A proline in an exposed loop, next to a glutamate, marks the site considered here on a putative MobA-related protein from Chloracidobacterium. The binder is a 112-residue nanobody. All structures and binding outcomes below are computed, not measured.

Target sequence: MSVAPGRFPSAAILLAGGAARRMGGRPKLLLSIDGESLLQRAIRLARAVQAAPILVVLGGHAESYRAHLADADSGPDVQLIDNPQWAEGLGASLRCGVAALPPNRPPEATFFVLAPDQPLVSVTQLHRLQDALRDHPEATAAACDYAGTPGVPVLFRYVWRHRLLEAHGDIGARRYLQEYRHEVTTLPFPEGACDIDTDEDYAAFLRR

Starting nanobody: EVQLVESGGGLVQAGGSLRLSCVASGIEFNTHNPAWYRQPPGNERDWVATIFGEAGYEADSVKGRFTVSRDNAKNTLYLQMNSLEPEDTATYYCWDLRRRIWGQGTLVTVSS

Predicted structure:
């Protein structure tokens, strides 16, 4: 009987470092859907796919998010990581999360990158990303596809770690996924294009 | 039938060298991502080294001492092990990610 190397569960990086400027600088990830904040929901999704560790990259609203996540949303599986360079953009937050990944893992081990402002991301979609890498062992990442443009959620193999540690400025995951598209497998996920960036987005989502 | 067969293990003095081989049949390594793992006595299997694409990656504990390589013409994965330490004593296993199979292992014993 063959036993796969199962000592390295997927890690997860939750990108929660933005200022939410289009929300007037308010901490948008505290917005609630069905009694649960967007940030709490993202942690719950990562737990549901048994991600370990779950790295929450904080920035412009770090104090508010820390206060909100007291008790049940914290635990030994969740690490809150401050990104002092959050104002530089999404790339700095991604680099910060990647730097906090457990080191010394095989290049085929994996980690998720998630944005909590996508309320329609589901456990099913995260499992489909895992299945995609299982079914395409030559691929180094599985990404969601939005009408021809790849984006988060993404499941990266650890071989990506050194590339993402070299990221500078506001270059996000999309730019890297496009640059290395020959080794990326994609899954259509039109629902993931729904994100909450403004009060109107939130109001419109609640009317669905 | 797909098989991975390791060889080259044995008893060696600390500071010595060994080269392990893993010969594959039923698959072609040139399109696969083969790896070495090891299982020290009484412990779980730990990652040692992987060829991923055309690059070799070694675990921090063996980096600079061990080098993974592949000879596609011989369908063989190698592990060159230098500056061996007693802590390197283990059964070394070949693993193929694509087919998710293990070899039978080869024992390396490093005496002090």
């Amino acid at each position: 009987m063959s036993v796969a190397p199962g000592r390295f569960p997927s890690a997860a990086i939750l990108l929660a470092g933005g200022a939410a400027r289009r929300m007037g600088g308010r901490p948008k990830l505290l917005l609630s859907i069905d009694g649960e904040s967007l940030l709490q929901r993202a942690i719950r999704l990562a737990r549901a796919v048994q991600a370990a560790p779950i790295l929450v990259v904080l920035g412009g609203h770090a104090e508010s998010y820390r206060a909100h996540l007291a008790d049940a949303d914290s635990g030994p599986d969740v690490q809150l990581i401050d990104n002092p360079q959050w104002a530089e953009g999404l790339g700095a937050s991604l680099r910060c999360g990647v730097a906090a990944l457990p080191p010394n893992r095989p290049p085929e081990a994996t980690f998720f990158v998630l944005a909590p402002d996508q309320p329609l991301v589901s456990v099913t979609q995260l499992h489909r990303l895992q299945d995609a890498l299982r079914d395409h062992p030559e691929a180094t990442a599985a990404a969601c596809d939005y009408a021809g443009t790849p984006g988060v959620p993404v499941l990266f193999r650890y071989v990506w770690r050194h590339r993402l540690l070299e990221a500078h400025g506001d270059i996000g995951a999309r730019r890297y996924l496009q640059e290395y598209r020959h080794e990326v497998t994609t899954l259509p996920f039109p629902e993931g294009a729904c994100d909450i960036d403004t009060d109107e987005d939130y109001a419109a989502f609640l009317r669905r | 039938e797909v098989q991975l067969v390791e060889s080259g293990g044995g008893l060696v003095q600390a500071g010595g060298s060994l080269r392990l081989s893993c010969v594959a049949s039923g698959i072609e390594f040139n399109t696969h991502n083969p790896a070495w793992y090891r299982q020290p006595p009484g412990n779980e299997r730990d990652w040692v080294a992987t060829i991923f694409g055309e690059a070799g990656y070694e675990a921090d504990s063996v980096k600079g001492r061990f080098t993974v390589s592949r000879d596609n013409a011989k369908n063989t994965l190698y592990l060159q092990m230098n500056s061996l330490e007693p802590e390197d004593t283990a059964t070394y296993y070949c693993w193929d990610l694509r087919r998710r199979i293990w070899g039978q292992g080869t024992l390396v014993t490093v005496s002090s």

Numbering is sequential along each chain, not by an antibody scheme. The proline is target P107, which lies against binder W47, T50, F52 and Y57, while its neighbour E108 hydrogen-bonds to binder T50. Binder Y37, W95 and W102 rest on the target's N-terminal segment. Each trial makes substitutions in the template, the best design so far, and is compared with it.

In trial 1, F52L/Y57R/L97I/I101T appears in this model to leave the binder far worse at binding the target. No reliable pose emerges. In CDR2, F52 covers target P107, E108, T140, R157 and V159, and Y57 also rests on P107. Replacing both rings plausibly uncovers this patch, although the CDR3 changes may contribute.

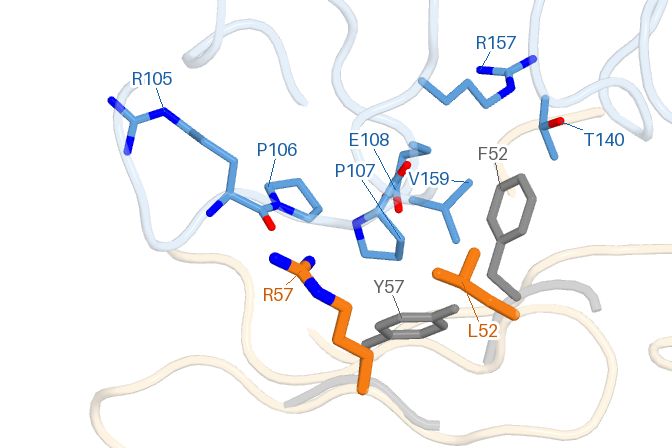
F52L and Y57R, laid onto the earlier pose near target P107 and V159, with old side chains gray, new ones orange and target residues blue. Here and below, any dashes link polar atoms that lie close in one sampled model; the discussion ignores those that don't recur across predictions.

Were the binder to take on N33M/F52Y/Y57F in trial 2, the predicted result would be a loss of binding. The pose shifts. In CDR1, M33 exchanges a hydrogen bond to the target P137 backbone for packing on T140 and V159. Y52 moves to target Y158, V159 and H162, and F57 to P103. Binder W47 loses target P107 and T50 its bond to E108, losses that the new contacts apparently do not repay.

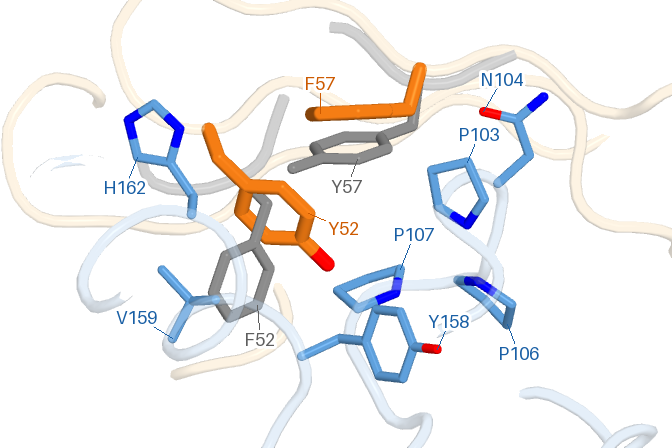
F52Y and Y57F near target P103, V159 and H162, with the old binder laid onto the new pose.

In trial 3, the H32N/F52Y/E58Y variant's predicted grip on the target is far looser than before. Neither H32 nor E58 has a persistent target contact in the template, and F52Y adds only a hydroxyl. The variant cannot be placed with confidence, and the contacts do not explain why.

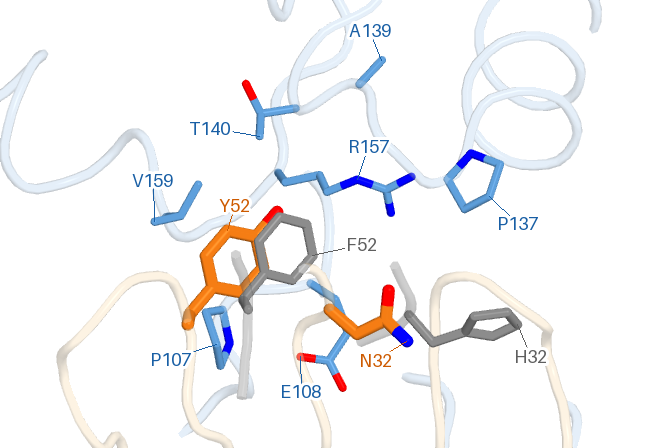
F52Y and H32N near target P107, T140 and R157.

For trial 4, the model suggests that F52I/W95F/L97P/R100K leaves a much poorer binder. No dependable complex forms. The rings facing target P107 (F52) and A4 and P5 (W95) are removed or shrunk, and proline constrains the CDR3 backbone where L97 meets target E108. Any of these could be responsible.

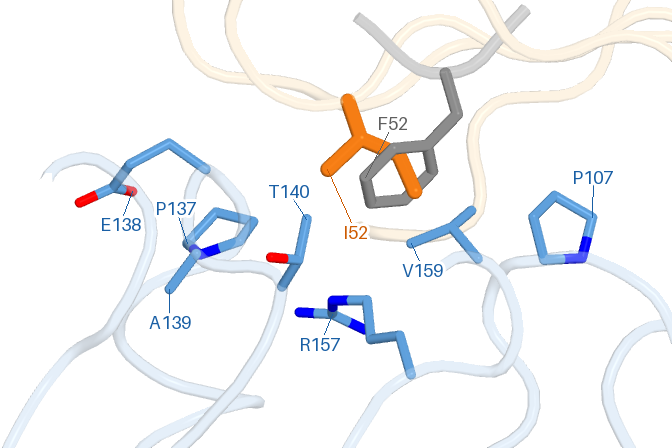
F52I near target P107, T140 and V159.

Adopting T50Y/F52E/L97D/R98L in trial 5 would bring a large predicted loss of binding. The pose is again uncertain. Binder positions 52 and 97 both adjoin target E108, so carboxylates there probably meet repulsion, and tyrosine may be too large for the space T50 occupies against target P107.

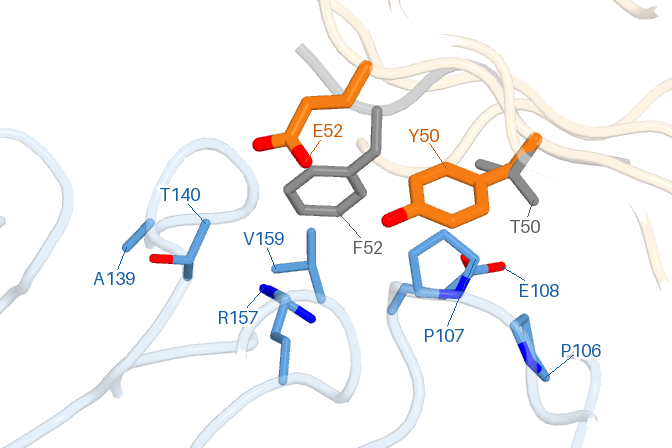
F52E and T50Y, laid onto the earlier pose near target P107 and E108.

In trial 6, the G53R/A55E/R98K variant's computed grip is tighter than before. Where glycine offers no side chain, R53 reaches from CDR2 to form a salt bridge with target E183 and a hydrogen bond to the E138 backbone. E55 makes no lasting contact, K98 keeps the arginine's packing on target P137, and T50 loses its bond to target E108. The new charge pair is the likeliest source of the gain, though it is not tested alone. This variant becomes the template.

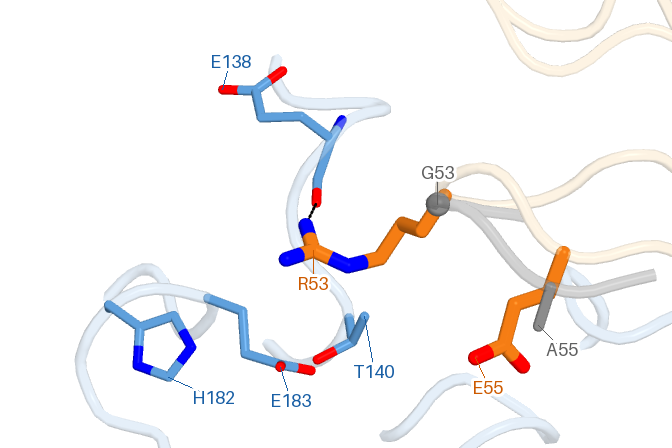
G53R and A55E near target E138 and E183.

In this model, N33M/P34V/F52Y/Y57F in trial 7 appears to leave the binder better at binding the target. M33 gives up the asparagine's backbone bond and spreads over target P107, E108, R157 and V159, much of the surface F52 had covered. Y52 now lies on target T140 and hydrogen-bonds to E183, while F57 retains P107 and V159. Binder T50 regains target E108, and R53 loses its bond to E138.

Three of these substitutions also appear in trial 2. The opposite outcome presumably reflects the altered template or V34, which has no steady target contact but may reshape CDR1 by replacing a proline. All four are carried forward.

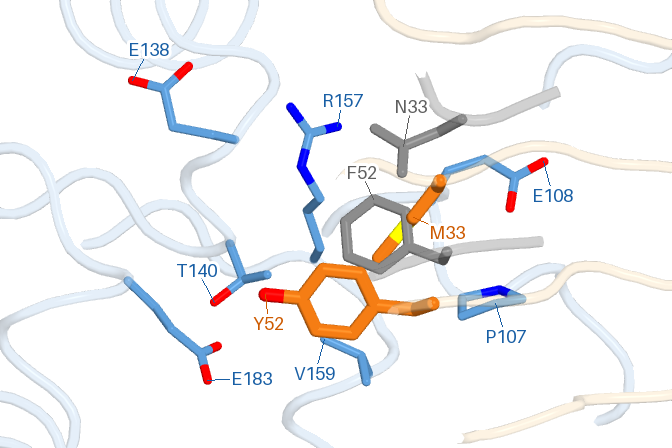
F52Y and N33M near target P107, V159 and E183.

Were the binder to acquire R53K/W95I/K98R/I101T in trial 8, binding would be expected to weaken. K53 forms a salt bridge with target E183, and R98 keeps P137. However, I95 only grazes target V3 where tryptophan lay on A4, and binder W102 loses its hydrogen bond to the V3 backbone. Poorer coverage of the target's N-terminus is a plausible cause.

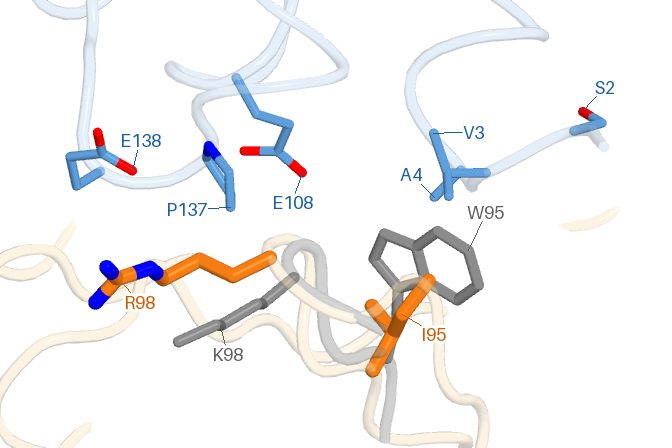
W95I and K98R near target V3, A4 and P137.

The E55Q/K98R/I101A variant of trial 9 has a predicted grip no tighter or looser than before. Residue 55 only brushes target H162 in either form, A101 just reaches S2, and either basic residue at 98 lies on P137. These positions seem tolerant of such changes. The template is retained.

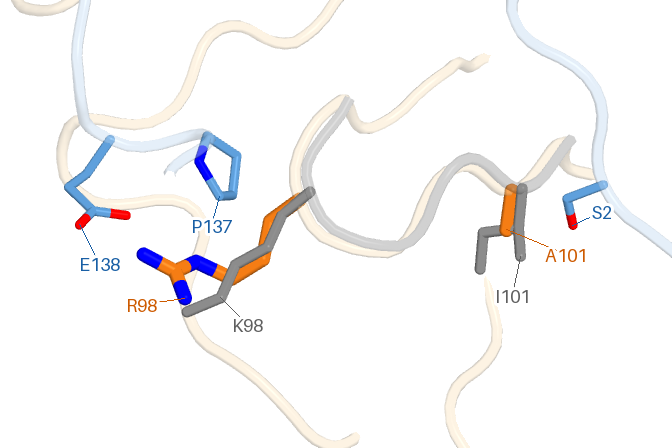
K98R and I101A near target S2 and P137.

In trial 10, Y52F/A59S/W95D/L97P appears in the model to make the binder worse. Lacking the hydroxyl, F52 loses the bond to target E183 and returns to P107 and V159, which binder M33 vacates. D95 trades packing on target A4 for a salt bridge with R7, and binder Y37 loses a hydrogen bond to target E108. The added charge pair seems insufficient to offset these losses.

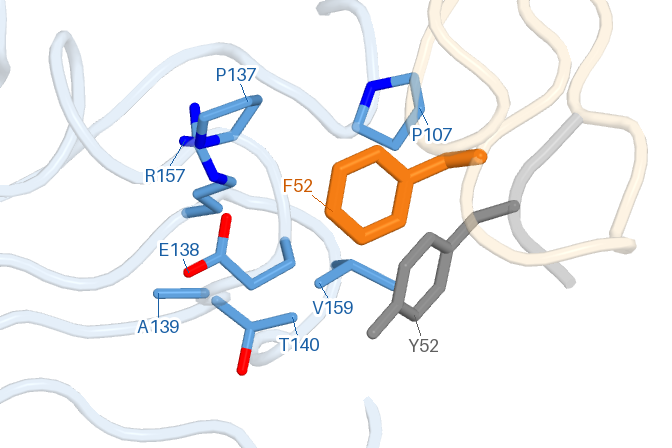
Y52F near target P107, T140 and V159.

Introducing F57T/A59Q/K98R in trial 11 would produce essentially no change in predicted binding. T57 still touches target P107 but releases V159, which binder Y52 picks up. Residue 59 remains marginal to target N104. A ring at 57 therefore appears dispensable here, and the template stays.

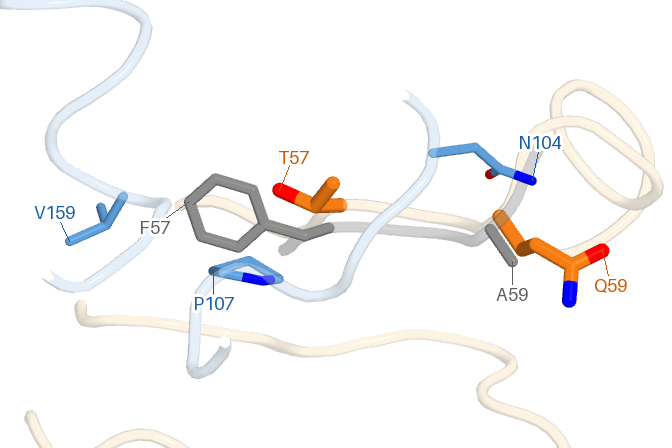
F57T and A59Q near target N104, P107 and V159.

In trial 12, the T50I/A59Q/W95L/R100Y variant's modelled grip is much looser. No credible pose is found. Isoleucine lacks the hydroxyl that T50 offers target E108, leucine has less surface than W95 for A4, and tyrosine replaces the arginine lying against R134. Because A59Q is tolerated in trial 11, these three are the likelier causes.

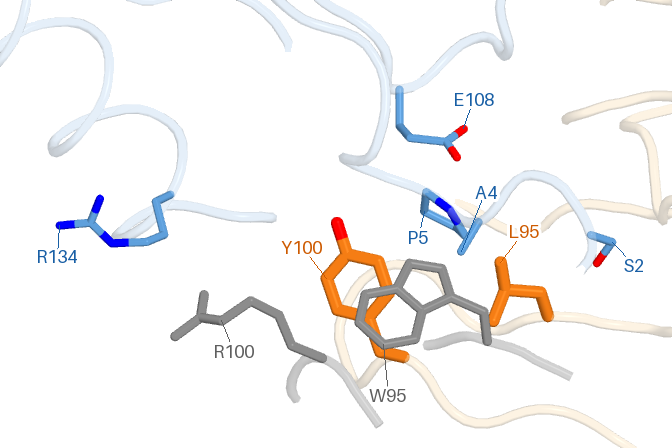
R100Y and W95L near target A4, P5 and R134.

In this model, T50F/Y52W/R53W in trial 13 appears to leave the binder far less able to bind. Its placement becomes unreliable. Three bulky rings probably crowd CDR2 against the target, and they remove the hydroxyls that bond to target E108 and E183, along with the positive charge near E183.

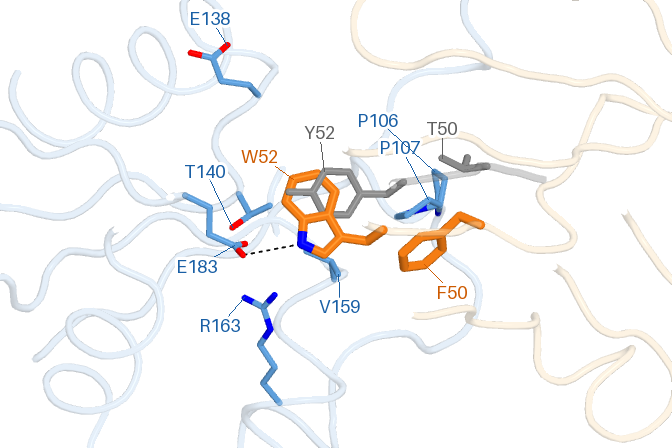
Y52W and T50F near target P107, T140 and E183.

Were the binder to take on F29L/T31G/V34T in trial 14, predicted binding would stay about the same. None of these CDR1 positions has a stable target contact in the template, and G31 only skims target E138. Binder Y52 loses some packing on target E183 at no evident cost. The substitutions are not kept.

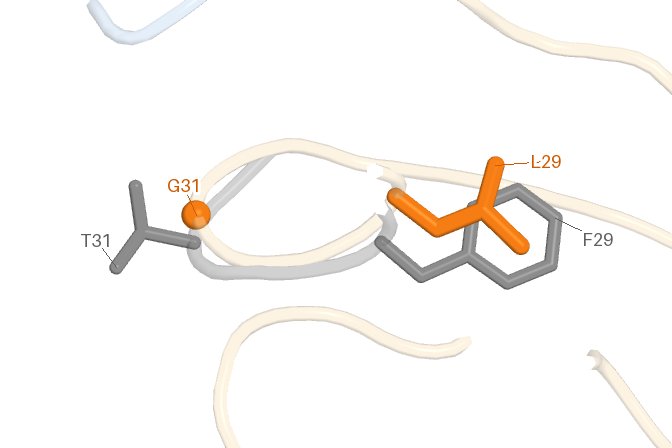
T31G and F29L, with no target residue close enough to be drawn.

The M33H/T50R/K98N/R100D variant of trial 15 is predicted to hold the target far more loosely. No trustworthy pose remains. Histidine is a more polar, less adaptable cover for target P107 and V159 than methionine. Arginine at 50 could in principle pair with target E108 but may not fit, and aspartate at 100, near target R134, does not rescue the combination.

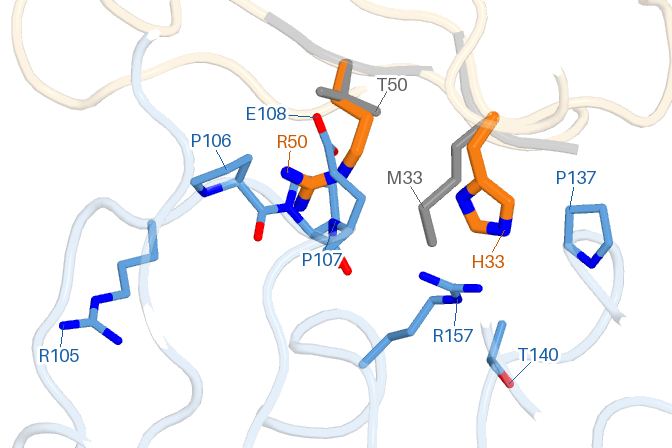
M33H and T50R, laid onto the earlier pose near target P107, E108 and R157.

In trial 16, E28T/F29L/T31N/A35T appears in the model to improve binding. Residues 28, 29 and 31 make no steady target contact before or after. T35 hydrogen-bonds to target E108, which alanine scarcely reaches, while T50 gives up its own bond to that glutamate. Binder Y52, W95 and W102 gain packing on target V159, V3 and S2, respectively, and M33 loses R157. The new hydroxyl may seat the binder better, although its effect is not isolated. This variant is the new template.

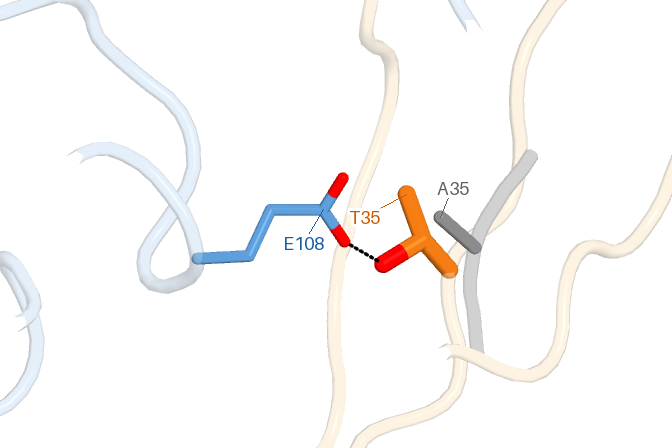
A35T beside target E108.

With Y52R/F57I/K98Y/I101D in trial 17, the expected result is a large loss of binding. R52 forfeits the tyrosine's contacts with target T140, V159 and E183 and sits near R163, where like charges probably repel. I57 keeps target P107 but not V159, and Y98 stays on P137. Binder W95 and W102 also lose part of their packing on the target's N-terminus.

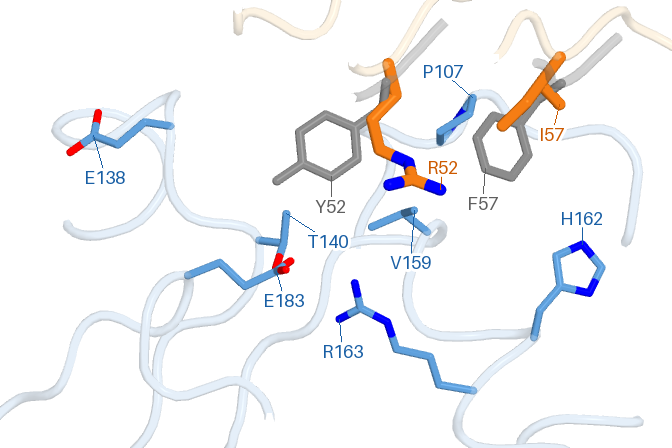
Y52R and F57I near target V159, R163 and E183.

In trial 18, the Y52R/F57R/K98T variant's predicted grip is looser than before. R52 forms a salt bridge with target E183, but binder R53 loses its own, so the charge pair is merely transferred. R52 and R57 also approach target R163 and R161, respectively, and both give up V159. Repulsion and lost nonpolar packing are plausible explanations.

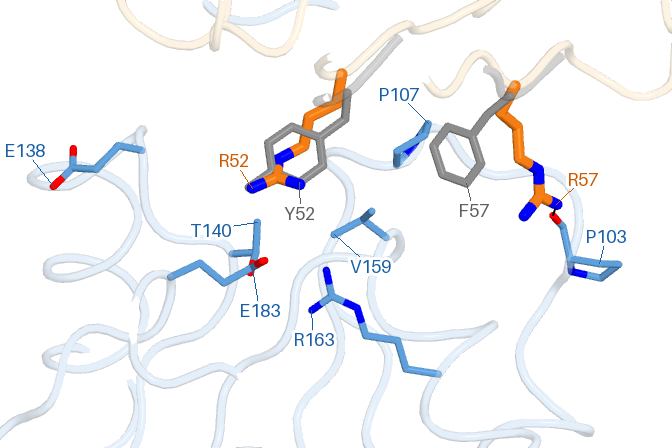
Y52R and F57R near target P107, R163 and E183.

The best design overall comes from trial 16 and combines its substitutions with those of trials 6 and 7. It is predicted to bind far better than the starting nanobody, with a confidently modelled interface.

Final sequence: EVQLVESGGGLVQAGGSLRLSCVASGITLNNHMVTWYRQPPGNERDWVATIYREEGFEADSVKGRFTVSRDNAKNTLYLQMNSLEPEDTATYYCWDLKRRIWGQGTLVTVSS

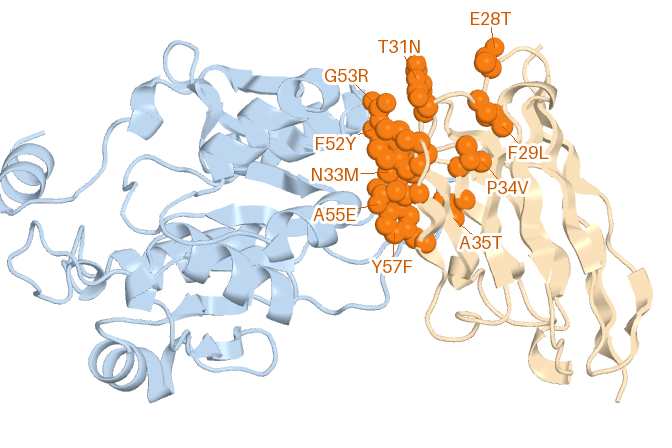
The whole final complex, with the target pale blue, the binder pale orange and side chains that differ from the start as orange spheres.

The predictions favor a largely nonpolar cover over target P107 and V159, supplied by binder M33, W47 and F57, though threonine is tolerated at 57. Target E108 suits neutral hydroxyl donors, here binder T35 and Y37. Target E183 suits a tyrosine at binder position 52 together with an arginine at 53. The target's N-terminal segment is best matched by broad rings at binder positions 37, 95 and 102, while lysine or arginine at 98 can rest on target P137.

The predictions disfavor arginine at binder position 52, near target R163, and acidic side chains crowded beside target E108. Every variant that replaces binder T50, W95, L97 or R100 also fares worse, but always alongside other substitutions, so keeping these residues is a precaution and not an established requirement.